# Swapping side chains on a nanobody against an XRE family regulator

The target is an XRE family transcriptional regulator from Lactobacillus delbrueckii, possibly just one domain of it. The binder is a 119-residue nanobody.

Target: MIRQNSDVRAAIKASGLKQYEVATLMNVSASYLSQLLLQPLSEGHKKRIMAAIKQGESLKGEQE

Starting nanobody: QLQLVESGGGLVQPGGSLRLSCEASGFSISGYGMGWYRQAPGKQRELVAFINTGGGTLYADSVKGRFTISRDNAKNTVYLQMNSLRPEDTAIYYCAAWGLPGDGIELYWGKGTPVTVSS

Predicted starting complex, target first:
Amino acid sequence: MIRQNSDVRAAIKASGLKQYEVATLMNVSASYLSQLLLQPLSEGHKKRIMAAIKQGESLKGEQE
Amino acid sequence: QLQLVESGGGLVQPGGSLRLSCEASGFSISGYGMGWYRQAPGKQRELVAFINTGGGTLYADSVKGRFTISRDNAKNTVYLQMNSLRPEDTAIYYCAAWGLPGDGIELYWGKGTPVTVSS
């Protein structure tokens, strides 16, 4: 299986947020977010995920 | 006129507790994710607690186990219970509401309520 959305997956990892935390910020289930990441993201979904990452980065404090 | 009004801040000794309230007017919080942010002098504003429309919660690592966010949609109010307060918690605390993903991620901010933790 080709790994979809490597840029977004890398952004989530860099933020220190778990996928379920991103899902919580987006007000969706963790399984829904996981399914979105298995397919090429629409521009709208990508914006939502990146906004959730930006909103949630400070929850983890400074990370490496 | 959309407004968020924070209250409940003040001066407290380390180890003490405060309960912050944020009352919304002009819109219903039931459709929004709600958060508490704080900003200390010389620091960036940081999200400390978040609650989504379904009641799911997230907390900053620095406050886990000490702070509890809750919402009362019937009173159009969000709360932050702050226990075991430390001097590092000194900041202006802001309530925020933002649109859910897919409809624009705009934050509506309150004016802030100052919290000082000092002995």
């Amino acid at each position: 299986m080709i790994r979809q959305n490597s840029d977004v997956r890398a952004a989530i990892k860099a933020s220190g947020l778990k996928q379920y935390e991103v899902a919580t910020l987006m007000n969706v289930s963790a399984s829904y977010l996981s399914q979105l990441l298995l397919q090429p993201l629409s521009e709208g979904h990508k914006k939502r995920i990146m906004a959730a990452i930006k909103q949630g980065e400070s929850l983890k404090g400074e990370q490496e | 006129q959309l407004q968020l009004v924070e209250s409940g801040g003040g001066l407290v000794q380390p180890g003490g507790s405060l309960r912050l309230s944020c009352e919304a007017s002009g819109f219903s919080i039931s459709g929004y994710g709600m958060g508490w942010y704080r900003q200390a002098p010389g620091k960036q504003r940081e999200l400390v607690a978040f609650i989504n429309t379904g009641g799911g919660t997230l907390y900053a690592d620095s406050v886990k186990g000490r702070f509890t966010i809750s919402r009362d949609n019937a009173k159009n109010t969000v709360y932050l219970q702050m226990n075991s307060l430390r001097p590092e918690d000194t900041a202006i605390y802001y309530c925020a509401a933002w649109g859910l993903p897919g409809d624009g991620i705009e934050l509506y901010w309150g004016k802030g309520t100052p919290v000082t933790v000092s002995s």

The site is mostly helical. The nanobody's CDR2 loop covers target E21, T24, L25 and N27, CDR3 reaches target R48, A51 and Q55, and the framework meets target Q55, S58 and L59. Numbering runs sequentially along each chain, without an antibody scheme.

Nothing here has been assayed: all structures and effects on binding are a model's predictions. Each round compares a variant with the parent, the best design so far.

## Round 1: F50I/P101N

Problem: Can I order F50I/P101N without expecting to lose binding?

Solution: No, predicted binding drops. In the parent, F50 rests against target T24 and L25, and P101 against target R48. The variant cannot be placed reliably, so contacts cannot explain the loss.

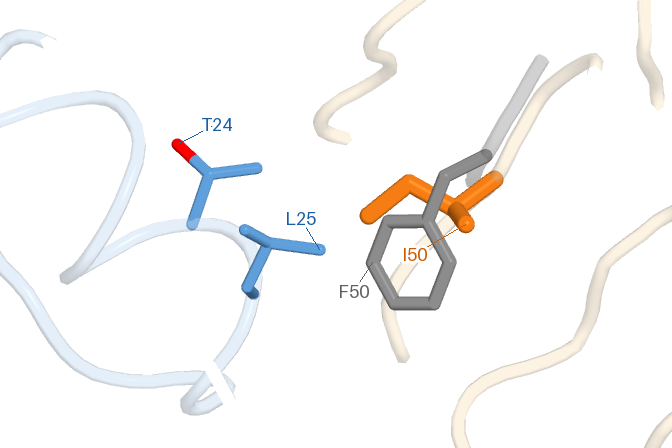
F50I beside target T24 and L25, with the old side chain gray, the new one orange and target residues blue. Throughout, dashed lines are the polar contacts of just the one model drawn; the text follows the consensus of the predictions, so the two can differ.

## Round 2: W98F/P101T

Problem: Is predicted binding diminished in the W98F/P101T variant?

Solution: No, it is about the same, and the parent stays. The smaller ring at binder position 98 shifts from target L25 to Q55, while T101 only grazes target R48. Binder L100 picks up target M26 and R48, perhaps compensating.

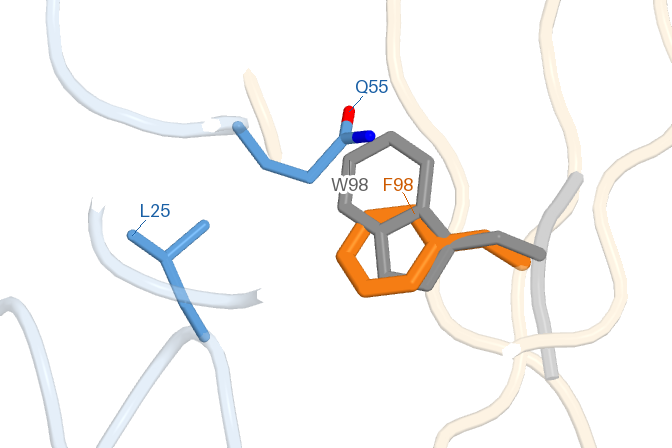
W98F with target L25 and Q55.

## Round 3: P101T/G102S

Problem: What's P101T/G102S likely to do to binding?

Solution: Enhance it, the model predicts, and both swaps carry forward. Binder T101 replaces proline's packing on target R48 with a backbone hydrogen bond, and binder I105 gains target A52. S102 only skims the target. T101 lacks that bond in round 2, so the surrounding loop probably matters.

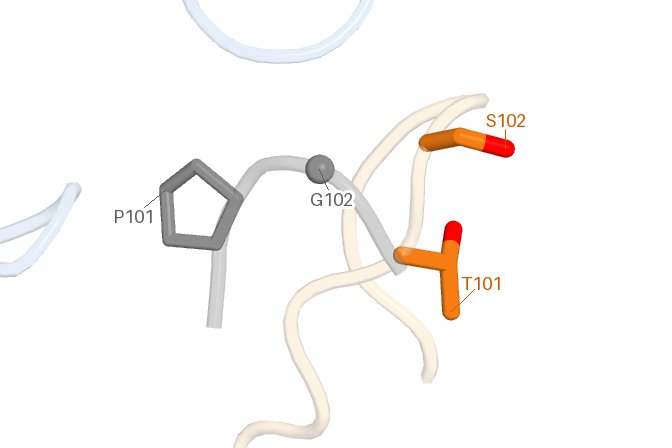
P101T/G102S, with the old binder laid onto the new pose.

## Round 4: W98F/S102P

Problem: Will W98F/S102P let the modelled binder engage the target more strongly?

Solution: Yes, predicted binding strengthens, making this the parent. Binder F98 keeps tryptophan's contacts with target L25 and Q55, and P102 stays peripheral. Binder F50 and N52 gain packing on target T24, though N52 loses its hydrogen bond there. Proline may steady the loop, but neither swap is tested alone.

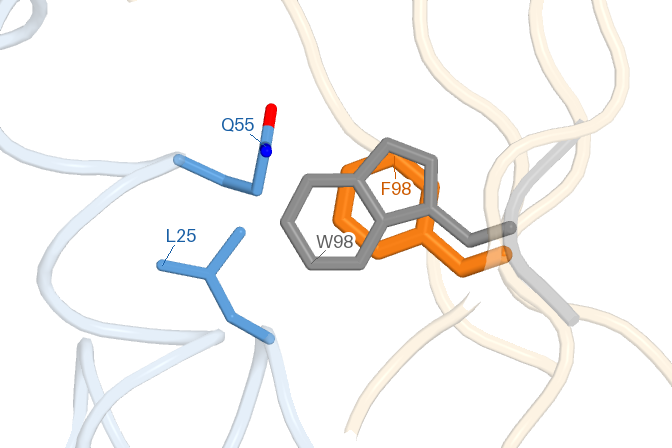
W98F beside target L25 and Q55.

## Round 5: L58W/I105L

Problem: Can I order L58W/I105L and expect to keep binding?

Solution: No, computed binding falls sharply. The parent's L58 nestles among target E21, T24, L25 and L59, and its I105 lies on target A51 and A52. The variant docks differently, with W58 at target A51 and K54 and L105 on L58's old patch. Tryptophan may be too bulky for the original fit.

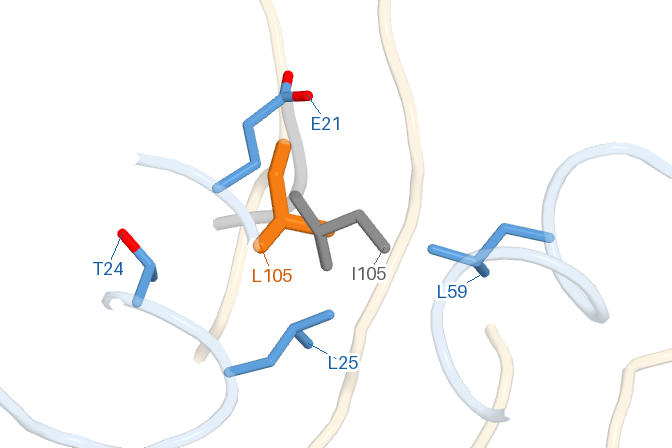
I105L with target E21, T24, L25 and L59, the old binder laid onto the new pose.

## Round 6: F50Y/L58F

Problem: Is predicted binding diminished in the F50Y/L58F variant?

Solution: Yes, greatly. Binder F50 and L58 share target T24 and L25 in the parent. An added hydroxyl and a second ring could crowd that patch, but without a dependable pose this is a guess.

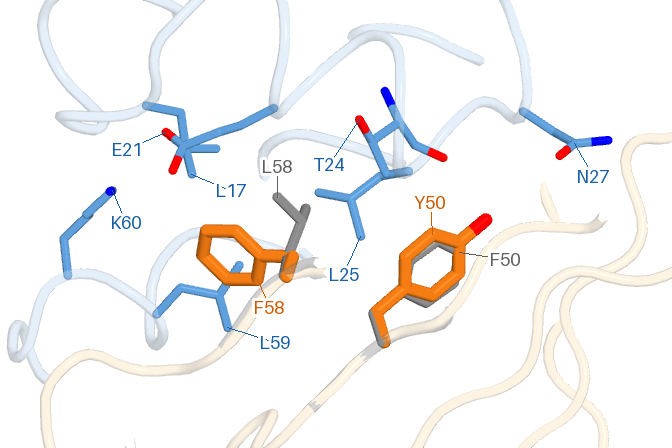
F50Y/L58F laid onto the parent's pose, near target E21, T24, L25 and L59.

## Round 7: T57A/F98M

Problem: What's T57A/F98M likely to do to binding?

Solution: Diminish it, by the model's estimate. Binder position 57 makes no lasting contact either way. M98 keeps target Q55 but loses target L25, and binder L107 slips off Q55. A flexible methionine may support this region less well than a ring.

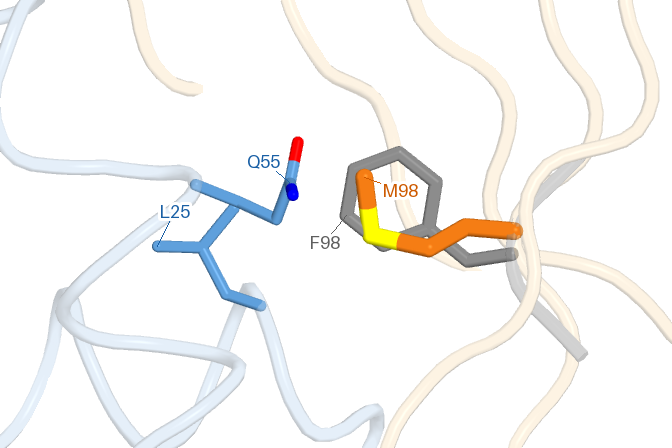
F98M with target L25 and Q55.

## Round 8: G104P/L107I

Problem: Will G104P/L107I let the modelled binder engage more strongly?

Solution: No, predicted binding is far weaker. Binder G104 sits lightly by target K47, R48 and A51, and L107 leans on target Q55; neither replacement holds a contact. Hydrogen bonds from binder Y37 to target Q55 and binder T101 to target R48 also vanish. Proline may forbid a bend that glycine allows.

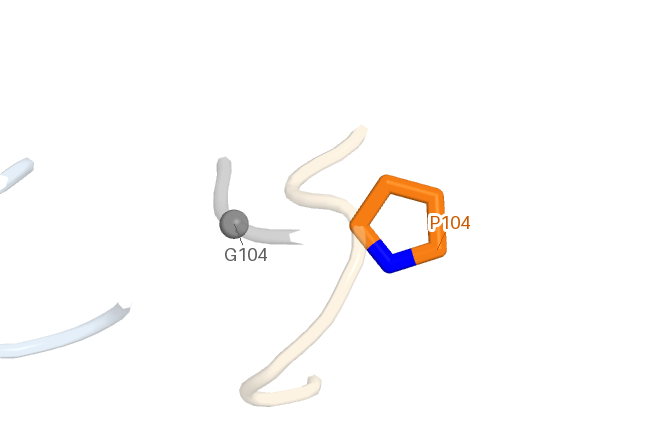
G104P, with the old binder laid onto the new pose.

## Round 9: G56H/L58N

Problem: Can I order G56H/L58N without expecting to lose binding?

Solution: No, predicted binding drops steeply. Binder G56 only brushes target T24, whereas L58 fills a largely nonpolar patch that asparagine would plausibly suit poorly. The model finds no convincing placement to check that idea against.

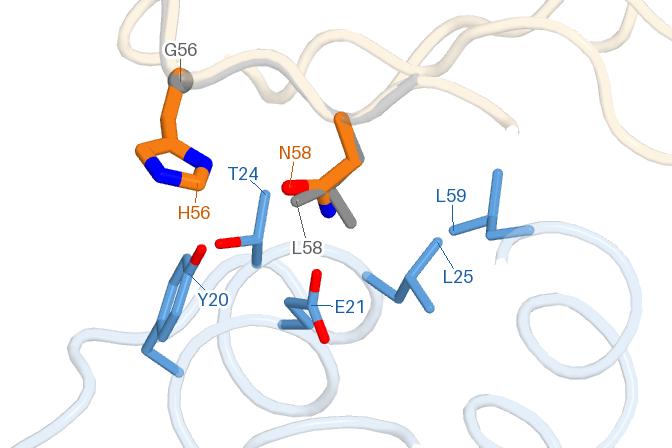
G56H/L58N laid onto the parent's pose, near target E21, T24, L25 and L59.

## Round 10: D103E/G104Y

Problem: Is predicted binding diminished in the D103E/G104Y variant?

Solution: Yes, severely. The parent's D103 forms a salt bridge with target K47, which the longer E103 loses despite its identical charge. Y104 finds no steady partner, and binder Y37 and T101 again lose their hydrogen bonds. The echo of round 8 suggests that replacing glycine distorts the loop.

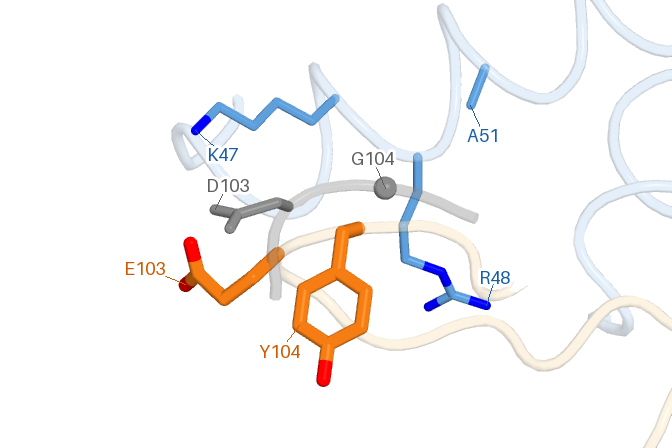
D103E/G104Y with target K47, R48 and A51.

## Round 11: G56L/Y59V

Problem: What's G56L/Y59V likely to do to binding?

Solution: Enhance it, according to the model, so this becomes the parent. Before and after, binder position 56 just grazes target T24, and binder position 59 just grazes target L59. The contacts do not explain the gain.

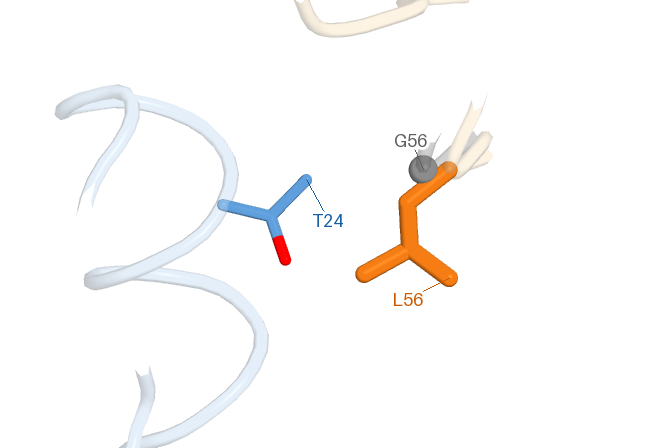
G56L beside target T24.

## Round 12: N52Q/I105W

Problem: Will N52Q/I105W let the modelled binder engage more strongly?

Solution: No, expected binding is much weaker. Binder Q52 keeps target T24, adding target N27 and a hydrogen bond to the target's V28 backbone. But W105 trades target A52 for Q55, and binder L100, T101 and L107 all lose contacts. The large ring may pry CDR3 away from the helix.

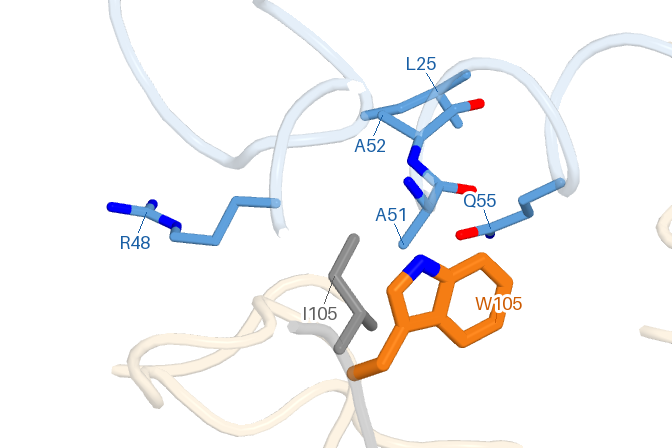
I105W with target R48, A51, A52 and Q55.

## Round 13: N52Q/L58H

Problem: Can I order N52Q/L58H and expect to keep binding?

Solution: No, computed binding falls a long way. Binder N52 and L58 both touch target T24 in the parent, but the variant's placement is uncertain. Histidine's polar ring may be a poor substitute for leucine, though N52Q could share the blame.

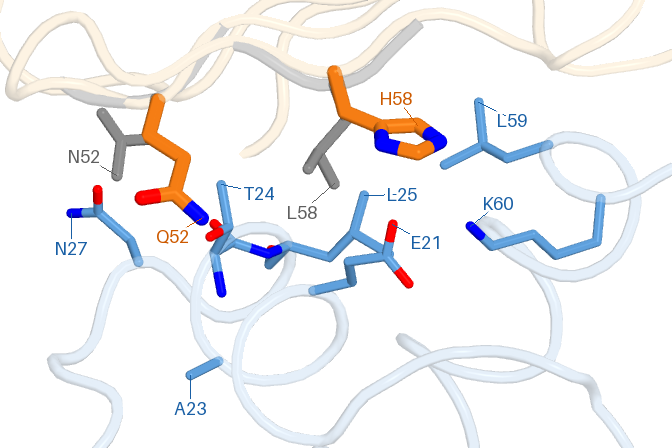
N52Q/L58H laid onto the parent's pose, near target T24, L25, N27 and L59.

## Round 14: G104Q/L107Y

Problem: Is predicted binding diminished in the G104Q/L107Y variant?

Solution: Yes, heavily. Binder Q104 holds no contact, and Y107 only skims target Q55, where leucine sits snugly. Binder Y37 loses its bond to that glutamine, and I105 leaves target A52. Again, the loop may need its glycine.

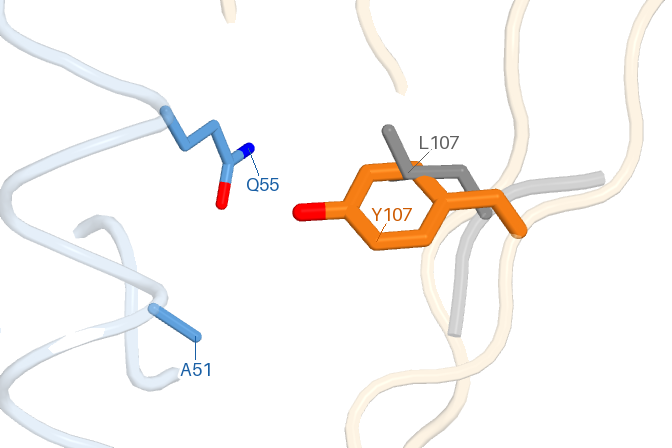
L107Y with target A51 and Q55.

## Round 15: L100Y/P102Y

Problem: What's L100Y/P102Y likely to do to binding?

Solution: Next to nothing, the model predicts, so the parent stays. Binder Y100 keeps leucine's contact with target M26, adds target N27 and R48, and hydrogen-bonds to the target's L25 backbone. Y102 settles against target G44. The added contacts bring no clear advantage.

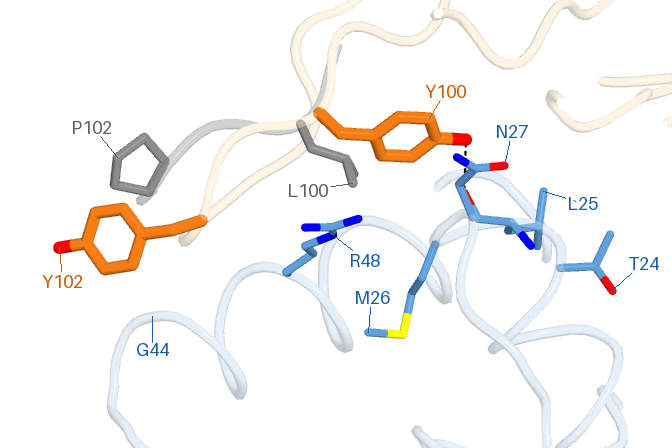
L100Y/P102Y with target L25, M26, N27, G44 and R48.

## Round 16: F98W/D103T

Problem: Will F98W/D103T let the modelled binder engage more strongly?

Solution: No, predicted binding weakens. Binder W98 touches target L25 and Q55, where this parent's F98 holds only Q55. However, neutral T103 cannot keep the salt bridge to target K47, and binder L100 loses target M26. The missing charge is a plausible cause, though not an isolated one.

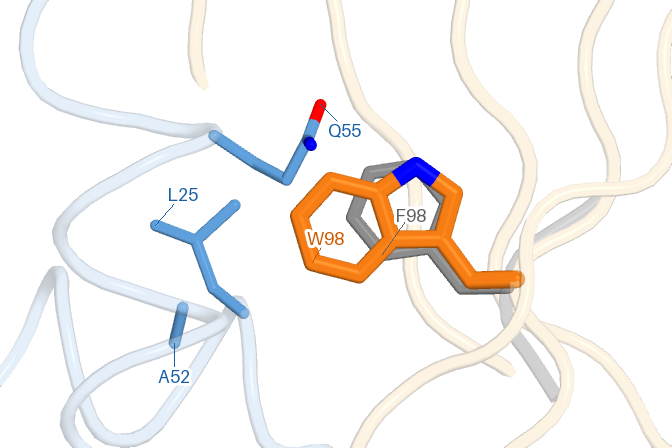
F98W with target L25, A52 and Q55.

## Round 17: T101D/P102D

Problem: Can I order T101D/P102D without expecting to lose binding?

Solution: No, predicted binding plunges. Acids near target K47 and R48 look attractive, yet neither forms a salt bridge. Binder D101 loses threonine's backbone bond to R48, and D102 stays peripheral. Beside binder D103, the added charges may repel one another and reshape the loop.

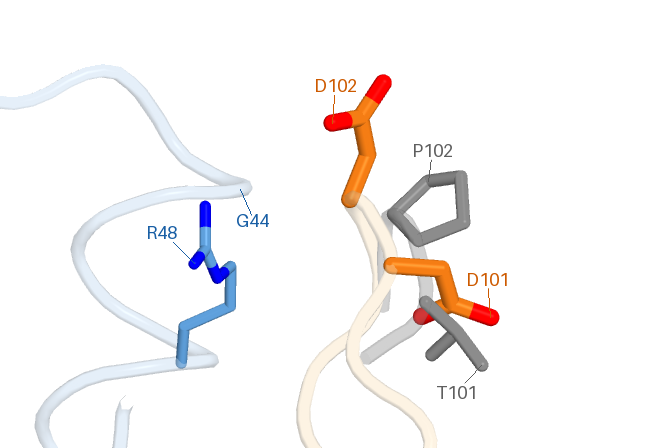
T101D/P102D with target G44 and R48.

## The best design

The round 11 variant leads the series, with predicted binding far better than the start's. It carries G56L/Y59V/W98F/P101T/G102P, and its interface is modelled with confidence.

Final nanobody: QLQLVESGGGLVQPGGSLRLSCEASGFSISGYGMGWYRQAPGKQRELVAFINTGGLTLVADSVKGRFTISRDNAKNTVYLQMNSLRPEDTAIYYCAAFGLTPDGIELYWGKGTPVTVSS

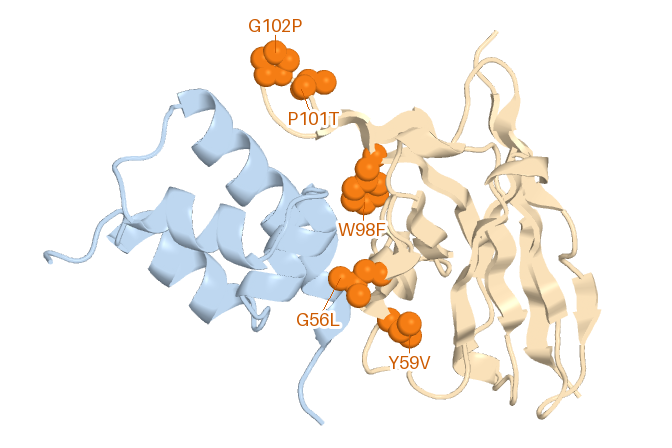
The final complex, with the target pale blue, the binder pale orange and side chains that differ from the start as orange spheres.

## What this target wants

Because swaps come in pairs, preferences at single positions are inferences.

On the patch around target T24 and L25, the predictions favor nonpolar binder residues of the right size: phenylalanine at 50 and leucine at 58. Every variant replacing binder L58, whether aromatic or polar, fares far worse. Nearby, binder N52 rests on target T24 and binder T53 hydrogen-bonds to target N27. The framework adds a bond from Y37 to target Q55, plus backbone bonds from L47 and D61 to target S58 and L59.

In CDR3, they favor an aromatic F98 and an aliphatic L107 against target Q55, a compact I105 over target A51 and A52, and a short acid, D103, at target K47. Binder T101 bonds to target R48 through the backbone, in a loop that appears to need G104. Binder positions 100 and 102 tolerate a pair of tyrosines.

The predictions argue against replacing binder L58 or G104, adding bulk at binder 105 or 107, and crowding acids into binder 101 and 102.